The nanobody covered a largely hydrophobic surface, formed by a helix and the neighbouring strand, on a barstar (barnase inhibitor) domain-containing protein from Intrasporangiaceae. All structures and binding effects described here were computed, not measured.

Target sequence: MIRTIGPKVDLAGLIADAIEEGREVHVVEATETKQGTLEAFAEALDFPGWFGHNLDALADCLDHLAEHATQPWELIVDHVAALRAADDPAYTGLHLVLADLTLRHPSIHVTLLAR

Starting nanobody: QVQLVETGGGLVQPGGSLKLSCAASGSVSRIYLMGWYRQAPGKQRELVATMSTGGTTRSEDSVKGRFTISRDNAKNTVYLQMNSLKPEDTAVYYCNAFDLYRSERQYWGQGTQVTVSS

Co-folded model of the target and the binder:
């Protein structure tokens, strides 16, 4: 499941709800650039050193982590509106990667914060 | 890298009060959200109350007006004042801390038992 919320967001409430559901919560802060956003994913999720810093590599790293996950996830990506406004193709590509992730791994929920 | 220690649980009669404490230590400067969850035997864990670093609080409806979450920033400690306790409040109460900026984002305490019985 993937959803978009915003621009008015209760981030603390989203985190608390996911914790109550027994989900491992990951929060990634998107930036105005594709590369900055990819780096934010790598930092927040502690990607392995072989991460190639492109959308295909993002999909591979997320899939790798999802296959080894011991809990269902809540993956929150904050500030996606900033990326969309500055680089709409990058936003579209990111959304497709994350939507596909949720189809391949139904235990993963993705929440995009449009702010 | 963050350790949480809960204290203050115990046995109390219906209508009584308890104050739980959760002291955080270690790399505590980046904690975004702290809160209390509870789990009774055979039941799912449920949210009780949370407080963000900005002071915003949230409480589960069944405890509103009876439980109050508060924080001492100097001690990195959150408290849960529980008044008008009922038998259905009986559970293990767990403290949780959430850090936005780390790959490992959640930390749990060991839990403290609260028993409300005549």
């Amino acid at each position: 499941m993937i959803r978009t919320i915003g621009p008015k967001v209760d981030l603390a409430g989203l985190i608390a709800d996911a914790i109550e559901e027994g989900r491992e919560v990951h929060v990634v802060e998107a930036t105005e650039t594709k590369q900055g956003t990819l780096e934010a994913f790598a930092e927040a999720l502690d990607f392995p050193g072989w991460f190639g810093h492109n959308l295909d590599a993002l999909a591979d790293c997320l899939d790798h982590l999802a296959e080894h996950a011991t809990q269902p996830w809540e993956l929150i990506v904050d500030h996606v509106a900033a990326l969309r406004a500055a680089d709409d193709p990058a936003y579209t590509g990111l959304h497709l990667v994350l939507a596909d992730l949720t189809l391949r791994h139904p235990s993963i929920h993705v929440t995009l914060l449009a702010r | 890298q963050v350790q949480l220690v809960e204290t203050g649980g115990g046995l109390v009669q219906p209508g009584g009060s308890l104050k739980l404490s959760c002291a955080a230590s270690g790399s505590v400067s980046r904690i975004y959200l702290m809160g209390w969850y509870r789990q009774a035997p055979g039941k799912q864990r449920e949210l009780v109350a949370t407080m963000s670093t900005g002071g915003t609080t949230r409480s589960e409806d069944s405890v509103k007006g009876r439980f109050t979450i508060s924080r001492d920033n100097a001690k990195n400690t959150v408290y849960l004042q529980m008044n008008s306790l009922k038998p259905e409040d009986t559970a293990v109460y767990y403290c949780n801390a959430f850090d936005l900026y780390r790959s490992e984002r959640q930390y749990w305490g060991q839990g403290t038992q609260v028993t409300v019985s005549s």

In the starting model, nanobody Tyr32 and Leu33 in CDR1 met the target helix around Ala12 and Ile15, while framework residues gathered around target Ile19 and Glu20. CDR3 reached the target strand at Val25 to Val27. Each variant was made from, and compared with, the best nanobody so far, called the parent.

## Variant 1

The mutation p.Phe98Tyr added a hydroxyl to a CDR3 ring that lay against target Ile15, Val25 and Val27. It was predicted to impair binding severely. No reliable complex emerged, so contacts could not explain the loss.

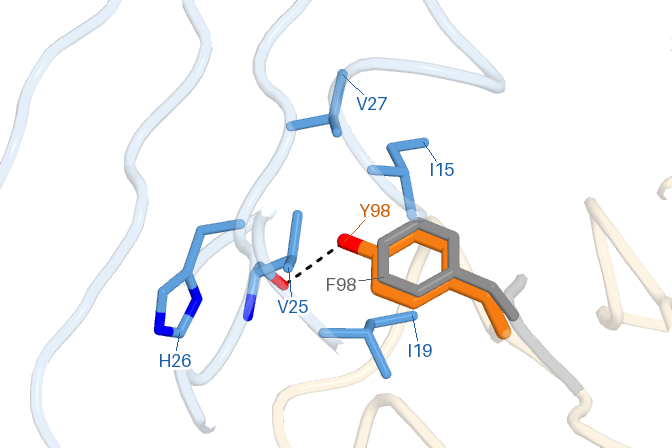
The p.Phe98Tyr site, with the old side chain gray, the new one orange, and target residues including Ile15, Val25 and Val27 blue. These views use one predicted model apiece and draw its polar contacts as dashes; only those that persist from model to model count as bonds in the text.

## Variant 2

Here p.Tyr32Met, p.Leu33Ile and p.Phe98Gln replaced residues that together covered target Leu11, Ala12, Ile15, Val25 and Val27. The set was predicted to impair binding greatly and left the nanobody's placement uncertain. Removing aromatic rings from a hydrophobic patch may have contributed.

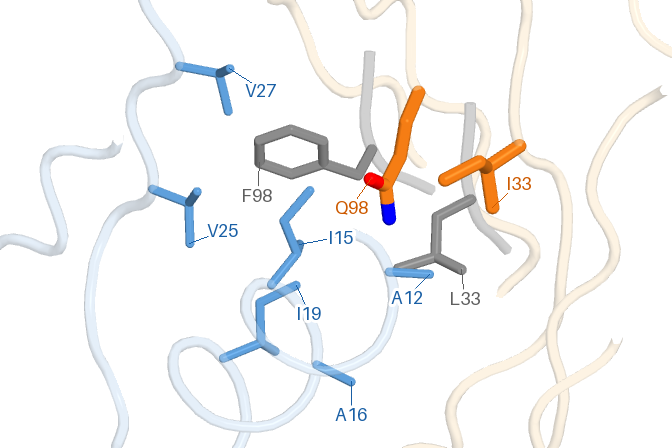
Mutations p.Phe98Gln and p.Leu33Ile with target Ala12, Ile15 and Val25.

## Variant 3

This time p.Phe98Tyr, at the ring facing target Ile15, Val25 and Val27, came with p.Thr56Ser and p.Glu104Gln, at positions lacking stable target contacts. Together they were predicted to improve binding, and this variant became the parent.

Tyr98 touched target Ile15, Ile19 and Val25 and hydrogen-bonded to the Val25 backbone. Nanobody Leu33 gained target Ala16, while nanobody Tyr32 lost target Leu11. Since the tyrosine alone had fared badly, one or both companion mutations apparently mattered, although neither made a lasting contact that showed how.

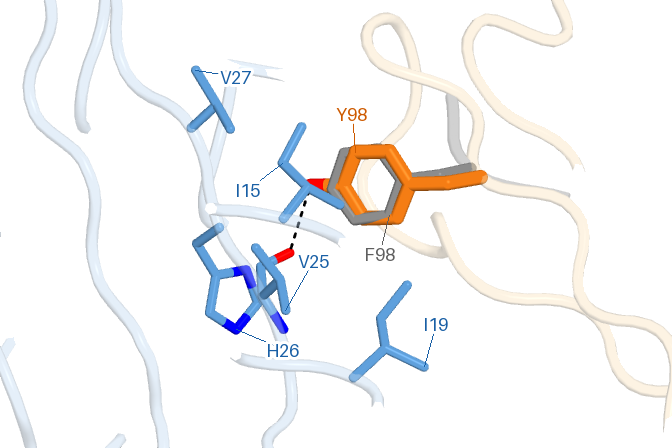
Mutation p.Phe98Tyr with target Ile15, Ile19 and Val25.

## Variant 4

Mutations p.Tyr32Trp and p.Leu33Tyr enlarged the residues over target Ala12 and Ile15, and p.Arg105Val removed an arginine hydrogen-bonded to the target Val27 backbone. Predicted binding was sharply impaired, with no dependable bound arrangement. The larger rings may have crowded the helix, but their effect was not isolated.

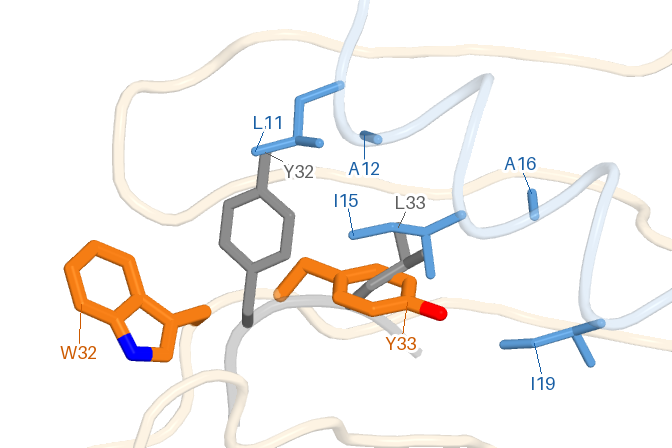
Mutations p.Tyr32Trp and p.Leu33Tyr with target Ala12, Ile15 and Ala16.

## Variant 5

The same CDR1 pair received p.Tyr32Phe and p.Leu33Phe, alongside p.Ser52Asp at a CDR2 serine that grazed target Ala12. This combination was predicted to impair binding heavily. The complex could not be modelled with confidence; extra bulk or a charge near the hydrophobic helix face might have been responsible.

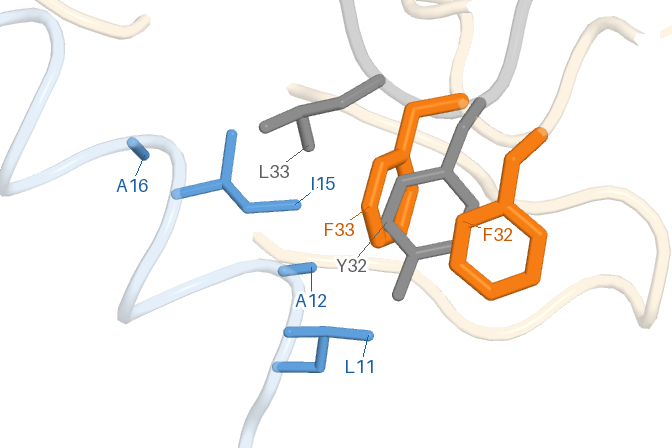
Mutations p.Leu33Phe and p.Tyr32Phe with target Leu11, Ala12 and Ile15.

## Variant 6

On its own, p.Leu33Val shortened a side chain spanning target Ala12, Ile15 and Ala16. It was predicted to impair binding strongly. Valine kept only Ala12, nanobody Tyr98 lost target Ile19, and nanobody Gln106 lost its hydrogen bond to target Arg23. Leucine's reach probably mattered, since valine is also hydrophobic but branches closer to the backbone.

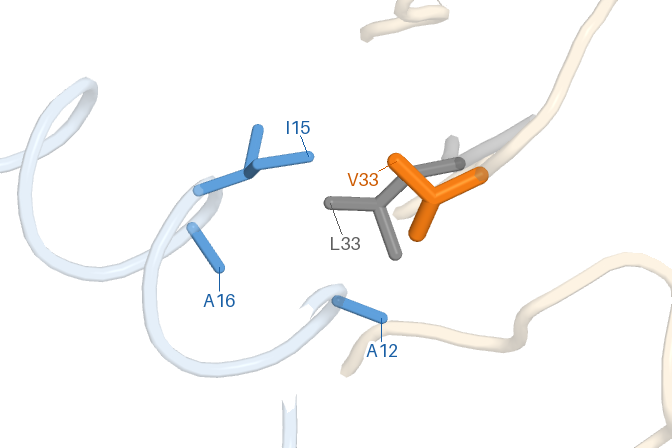
Mutation p.Leu33Val with target Ala12, Ile15 and Ala16.

## Variant 7

In CDR3, p.Tyr98Leu removed the ring bridging helix and strand, p.Ser103Arg replaced a serine skimming target His26, Ala44 and Asp46, and p.Gln106Leu replaced a glutamine contacting target Ile19 and the Arg23 backbone. They were predicted to impair binding severely and gave no trustworthy complex. Loss of the ring was one plausible cause.

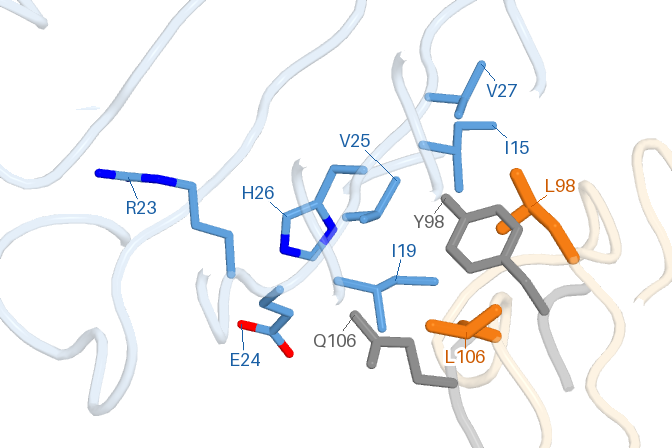
Mutations p.Tyr98Leu and p.Gln106Leu with target Ile19, Arg23 and Val25.

## Variant 8

Mutations p.Tyr32Arg, p.Leu33Lys and p.Tyr98Ser changed residues that converged on target Ile15. A large impairment of binding was predicted, and the nanobody found no convincing position. Charged and small polar side chains probably made poor partners for this patch, because burying them sacrifices favorable interactions with water.

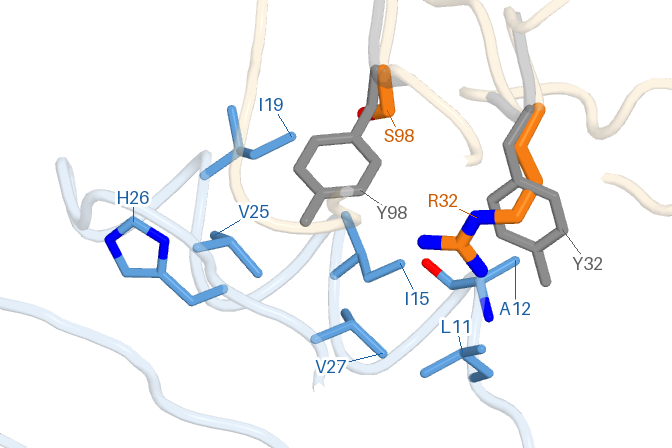
Mutations p.Tyr98Ser and p.Tyr32Arg, laid onto the parent's pose, with target Ala12, Ile15 and Val25.

## Variant 9

With p.Ser103Asn, an amide replaced the serine that lightly brushed target His26, Ala44 and Asp46. Binding was predicted to be essentially unchanged, and the parent was kept. Asparagine made no persistent contact, suggesting that little had been gained or lost.

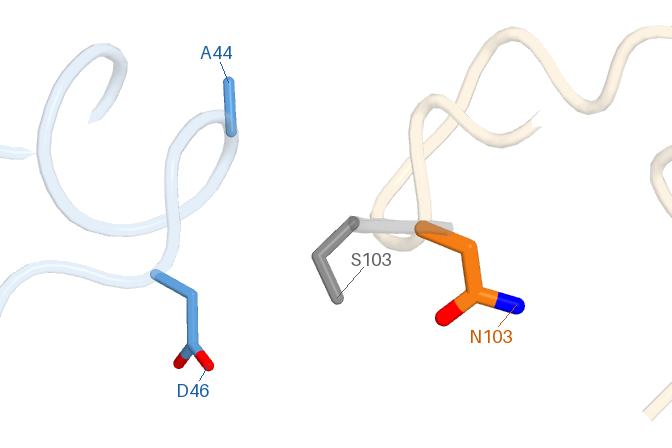
Mutation p.Ser103Asn with target Ala44 and Asp46.

## Variant 10

The mutation p.Arg105Asn exchanged the arginine bonded to the target Val27 backbone for a shorter, neutral residue. It was predicted to improve binding and was carried forward.

Asn105 hydrogen-bonded to the backbone of target Val25 instead. Nanobody Tyr32 and Leu100 regained target Leu11, and nanobody Tyr98 reached target Val27, although nanobody Leu33 lost target Ala16. The compact amide may have let CDR3 settle more closely along the strand.

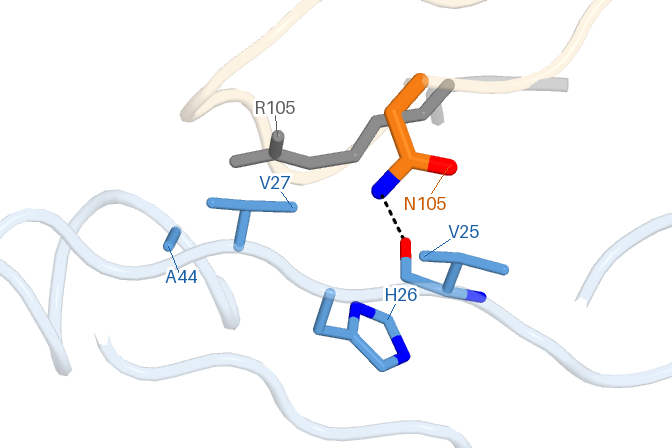
Mutation p.Arg105Asn with target Val25, His26 and Val27.

## Variant 11

In CDR2, p.Ser52Met lengthened a residue in marginal contact with target Ala12. The change was predicted to impair binding greatly, and no credible complex formed in the model. Methionine may have lacked room: a light contact need not mean there is a cavity to fill.

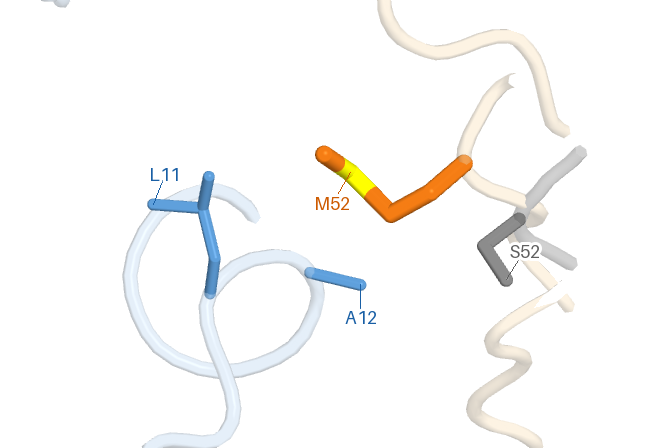
Mutation p.Ser52Met with target Leu11 and Ala12.

## Variant 12

Next, p.Tyr98Ser replaced the tyrosine that rested on target Ile15, Val25 and Val27 and bonded to the Val25 backbone. Modelled binding was severely impaired.

Serine only grazed target Ile15, which also lost contact with nanobody Tyr32 and Leu33. Gains elsewhere, including a salt bridge from nanobody Arg58 to target Asp10, did not compensate. A hydroxyl without the ring apparently could not support the surrounding packing.

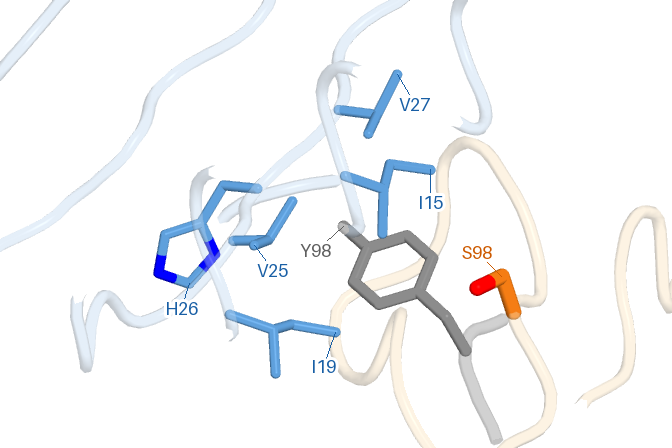
Mutation p.Tyr98Ser with target Ile15, Val25 and Val27.

## Variant 13

The mutation p.Gln106Arg altered the glutamine that touched target Ile19 and hydrogen-bonded to the target Arg23 backbone. It was predicted to impair binding sharply, leaving the binding mode unresolved. A longer, positively charged side chain may have fitted poorly beside those residues.

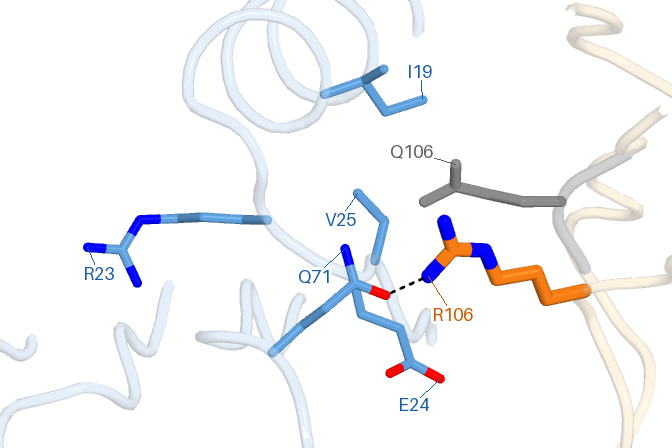
Mutation p.Gln106Arg with target Ile19, Arg23 and Glu24.

## Variant 14

At the same site by target Ile19 and Arg23, p.Gln106Asn kept the amide but removed a methylene. This was predicted to improve binding, giving a new parent.

Asn106 scarcely reached target Ile19 and no longer bonded to Arg23, and nanobody Asn96 also lost Ile19. However, nanobody Tyr37 gained a hydrogen bond to the target Ala16 backbone. The shorter residue may have let the framework sit better on the helix, as its own contacts did not explain the gain.

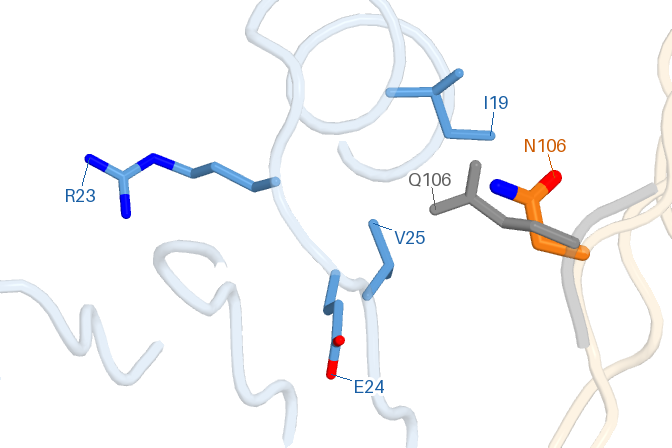
Mutation p.Gln106Asn with target Ile19, Arg23 and Val25.

## Variant 15

Mutations p.Gly54Asp and p.Gln104Asn fell at positions without stable contacts, while p.Asn105Thr replaced the asparagine bonded to the target Val25 backbone. Jointly they were predicted to impair binding strongly.

Thr105 merely brushed Val25, the bond from nanobody Tyr37 to target Ala16 disappeared, and nanobody Ser103 lost target Leu45. The missing hydrogen bonds offered a likely reason, though threonine could not be blamed alone.

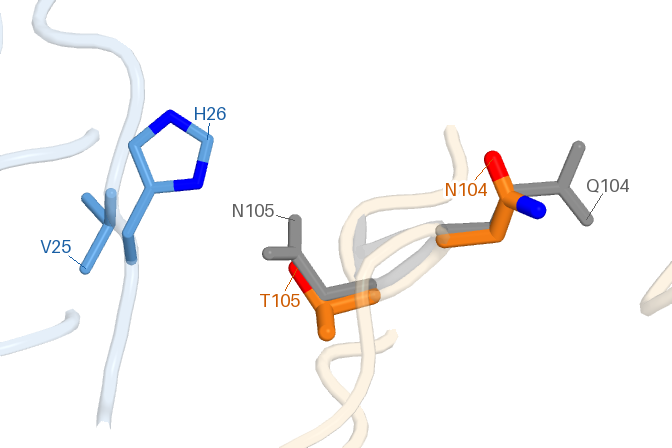
Mutations p.Asn105Thr and p.Gln104Asn with target Val25 and His26.

## Variant 16

Here p.Arg58Gln replaced an arginine paired with target Asp17 and bonded to the Gly13 backbone, p.Leu100Gly removed a side chain on target Leu11 and Val27, and p.Asn106Ile changed a residue just reaching target Ile19. Binding was predicted to be greatly impaired, with no reliable placement. Giving up both a salt bridge and hydrophobic packing was probably costly.

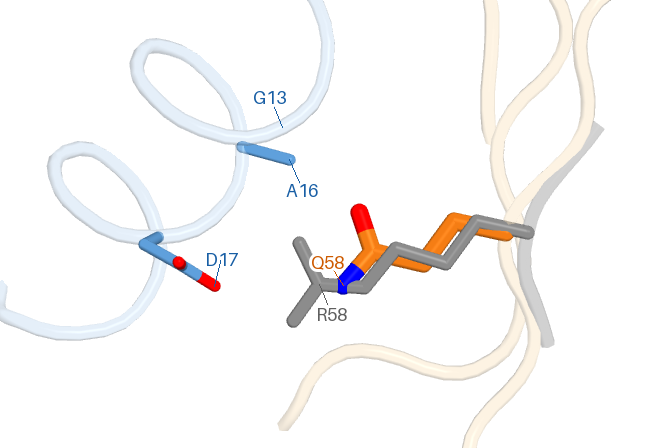
Mutation p.Arg58Gln, laid onto the parent's pose, with target Gly13, Ala16 and Asp17.

## Variant 17

The serine replaced in p.Ser103Lys now lay against target Leu45 and Asp46 and shared a backbone-to-backbone hydrogen bond with target Ala44. The mutation was predicted to impair binding.

Lysine preserved those contacts, and packing increased at target Ala16 and Ile19. However, nanobody Tyr32 lost its hydrogen bond to target Ala12, and nanobody Leu100 and Tyr101 lost target Leu11 and Val28, respectively. Accommodating lysine may have shifted the loops.

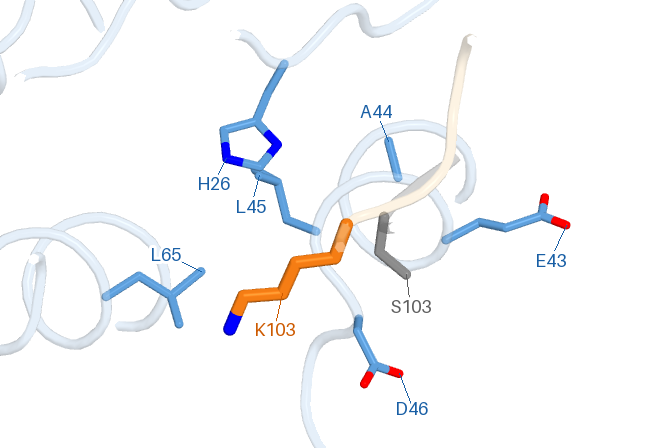
Mutation p.Ser103Lys with target Ala44, Leu45 and Asp46.

## Variant 18

Mutations p.Tyr32Leu, p.Tyr98Leu and p.Tyr101Leu replaced tyrosines that combined packing with hydrogen bonds to target Ala12, Val25 and Asp78, respectively. They were predicted to impair binding severely, and no well-defined complex resulted. Leucine probably could not stand in for the broad rings and their polar groups, though the individual costs remained unknown.

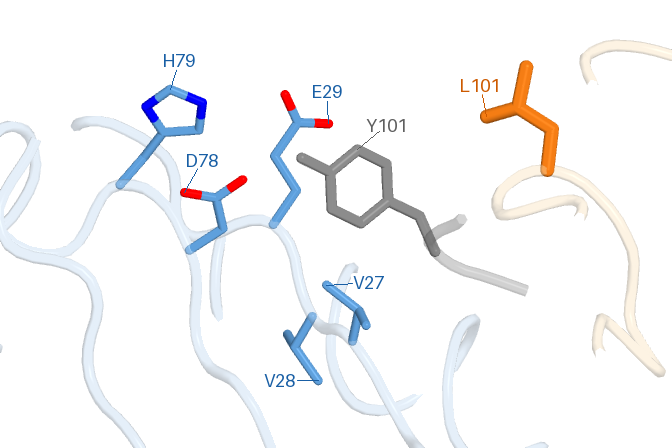
Mutation p.Tyr101Leu, laid onto the parent's pose, with target Val27, Glu29 and Asp78.

## The resulting design and the target's preferences

Variant 14 was the best overall, carrying p.Thr56Ser, p.Phe98Tyr, p.Glu104Gln, p.Arg105Asn and p.Gln106Asn. Together these were predicted to improve binding greatly over the start, and the interface was modelled with confidence.

Final nanobody: QVQLVETGGGLVQPGGSLKLSCAASGSVSRIYLMGWYRQAPGKQRELVATMSTGGSTRSEDSVKGRFTISRDNAKNTVYLQMNSLKPEDTAVYYCNAYDLYRSQNNYWGQGTQVTVSS

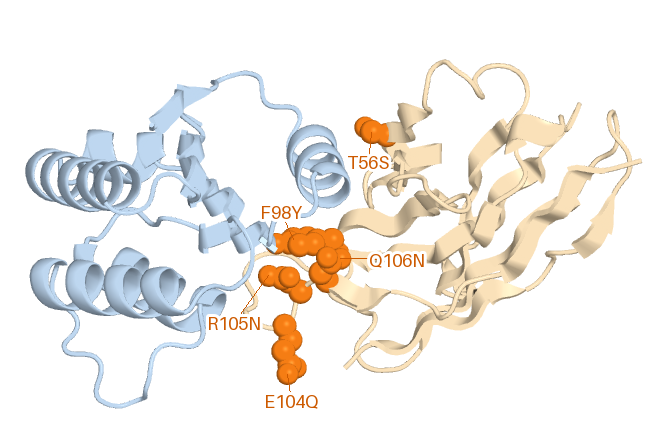
The whole final complex, with the target pale blue, the nanobody pale orange and side chains differing from the start as orange spheres.

The predictions favored aromatic and aliphatic cover over target Leu11, Ala12, Ile15, Val25 and Val27, supplied by nanobody Tyr32, Leu33, Tyr98 and Leu100. Single mutations supported leucine's length at 33 and a ring at 98, although tyrosine outperformed phenylalanine only alongside Ser56 and Gln104. Short, neutral amides were preferred at nanobody positions 105 and 106.

Around this core, nanobody Tyr37, Arg45, Leu47 and Trp108 held the helix near target Ile19 and Glu20. Nanobody Arg58 and Arg102 formed salt bridges with target Asp17 and Glu43, and nanobody Tyr101 bonded to target Asp78, though none of these was varied alone.

The predictions disfavored shrinking the core residues or making them strongly polar, as well as placing long side chains at the rim, such as methionine at 52, lysine at 103 or arginine at 106. They favored an intact hydrophobic core bordered by compact polar residues, some hydrogen-bonded to the target's exposed backbone.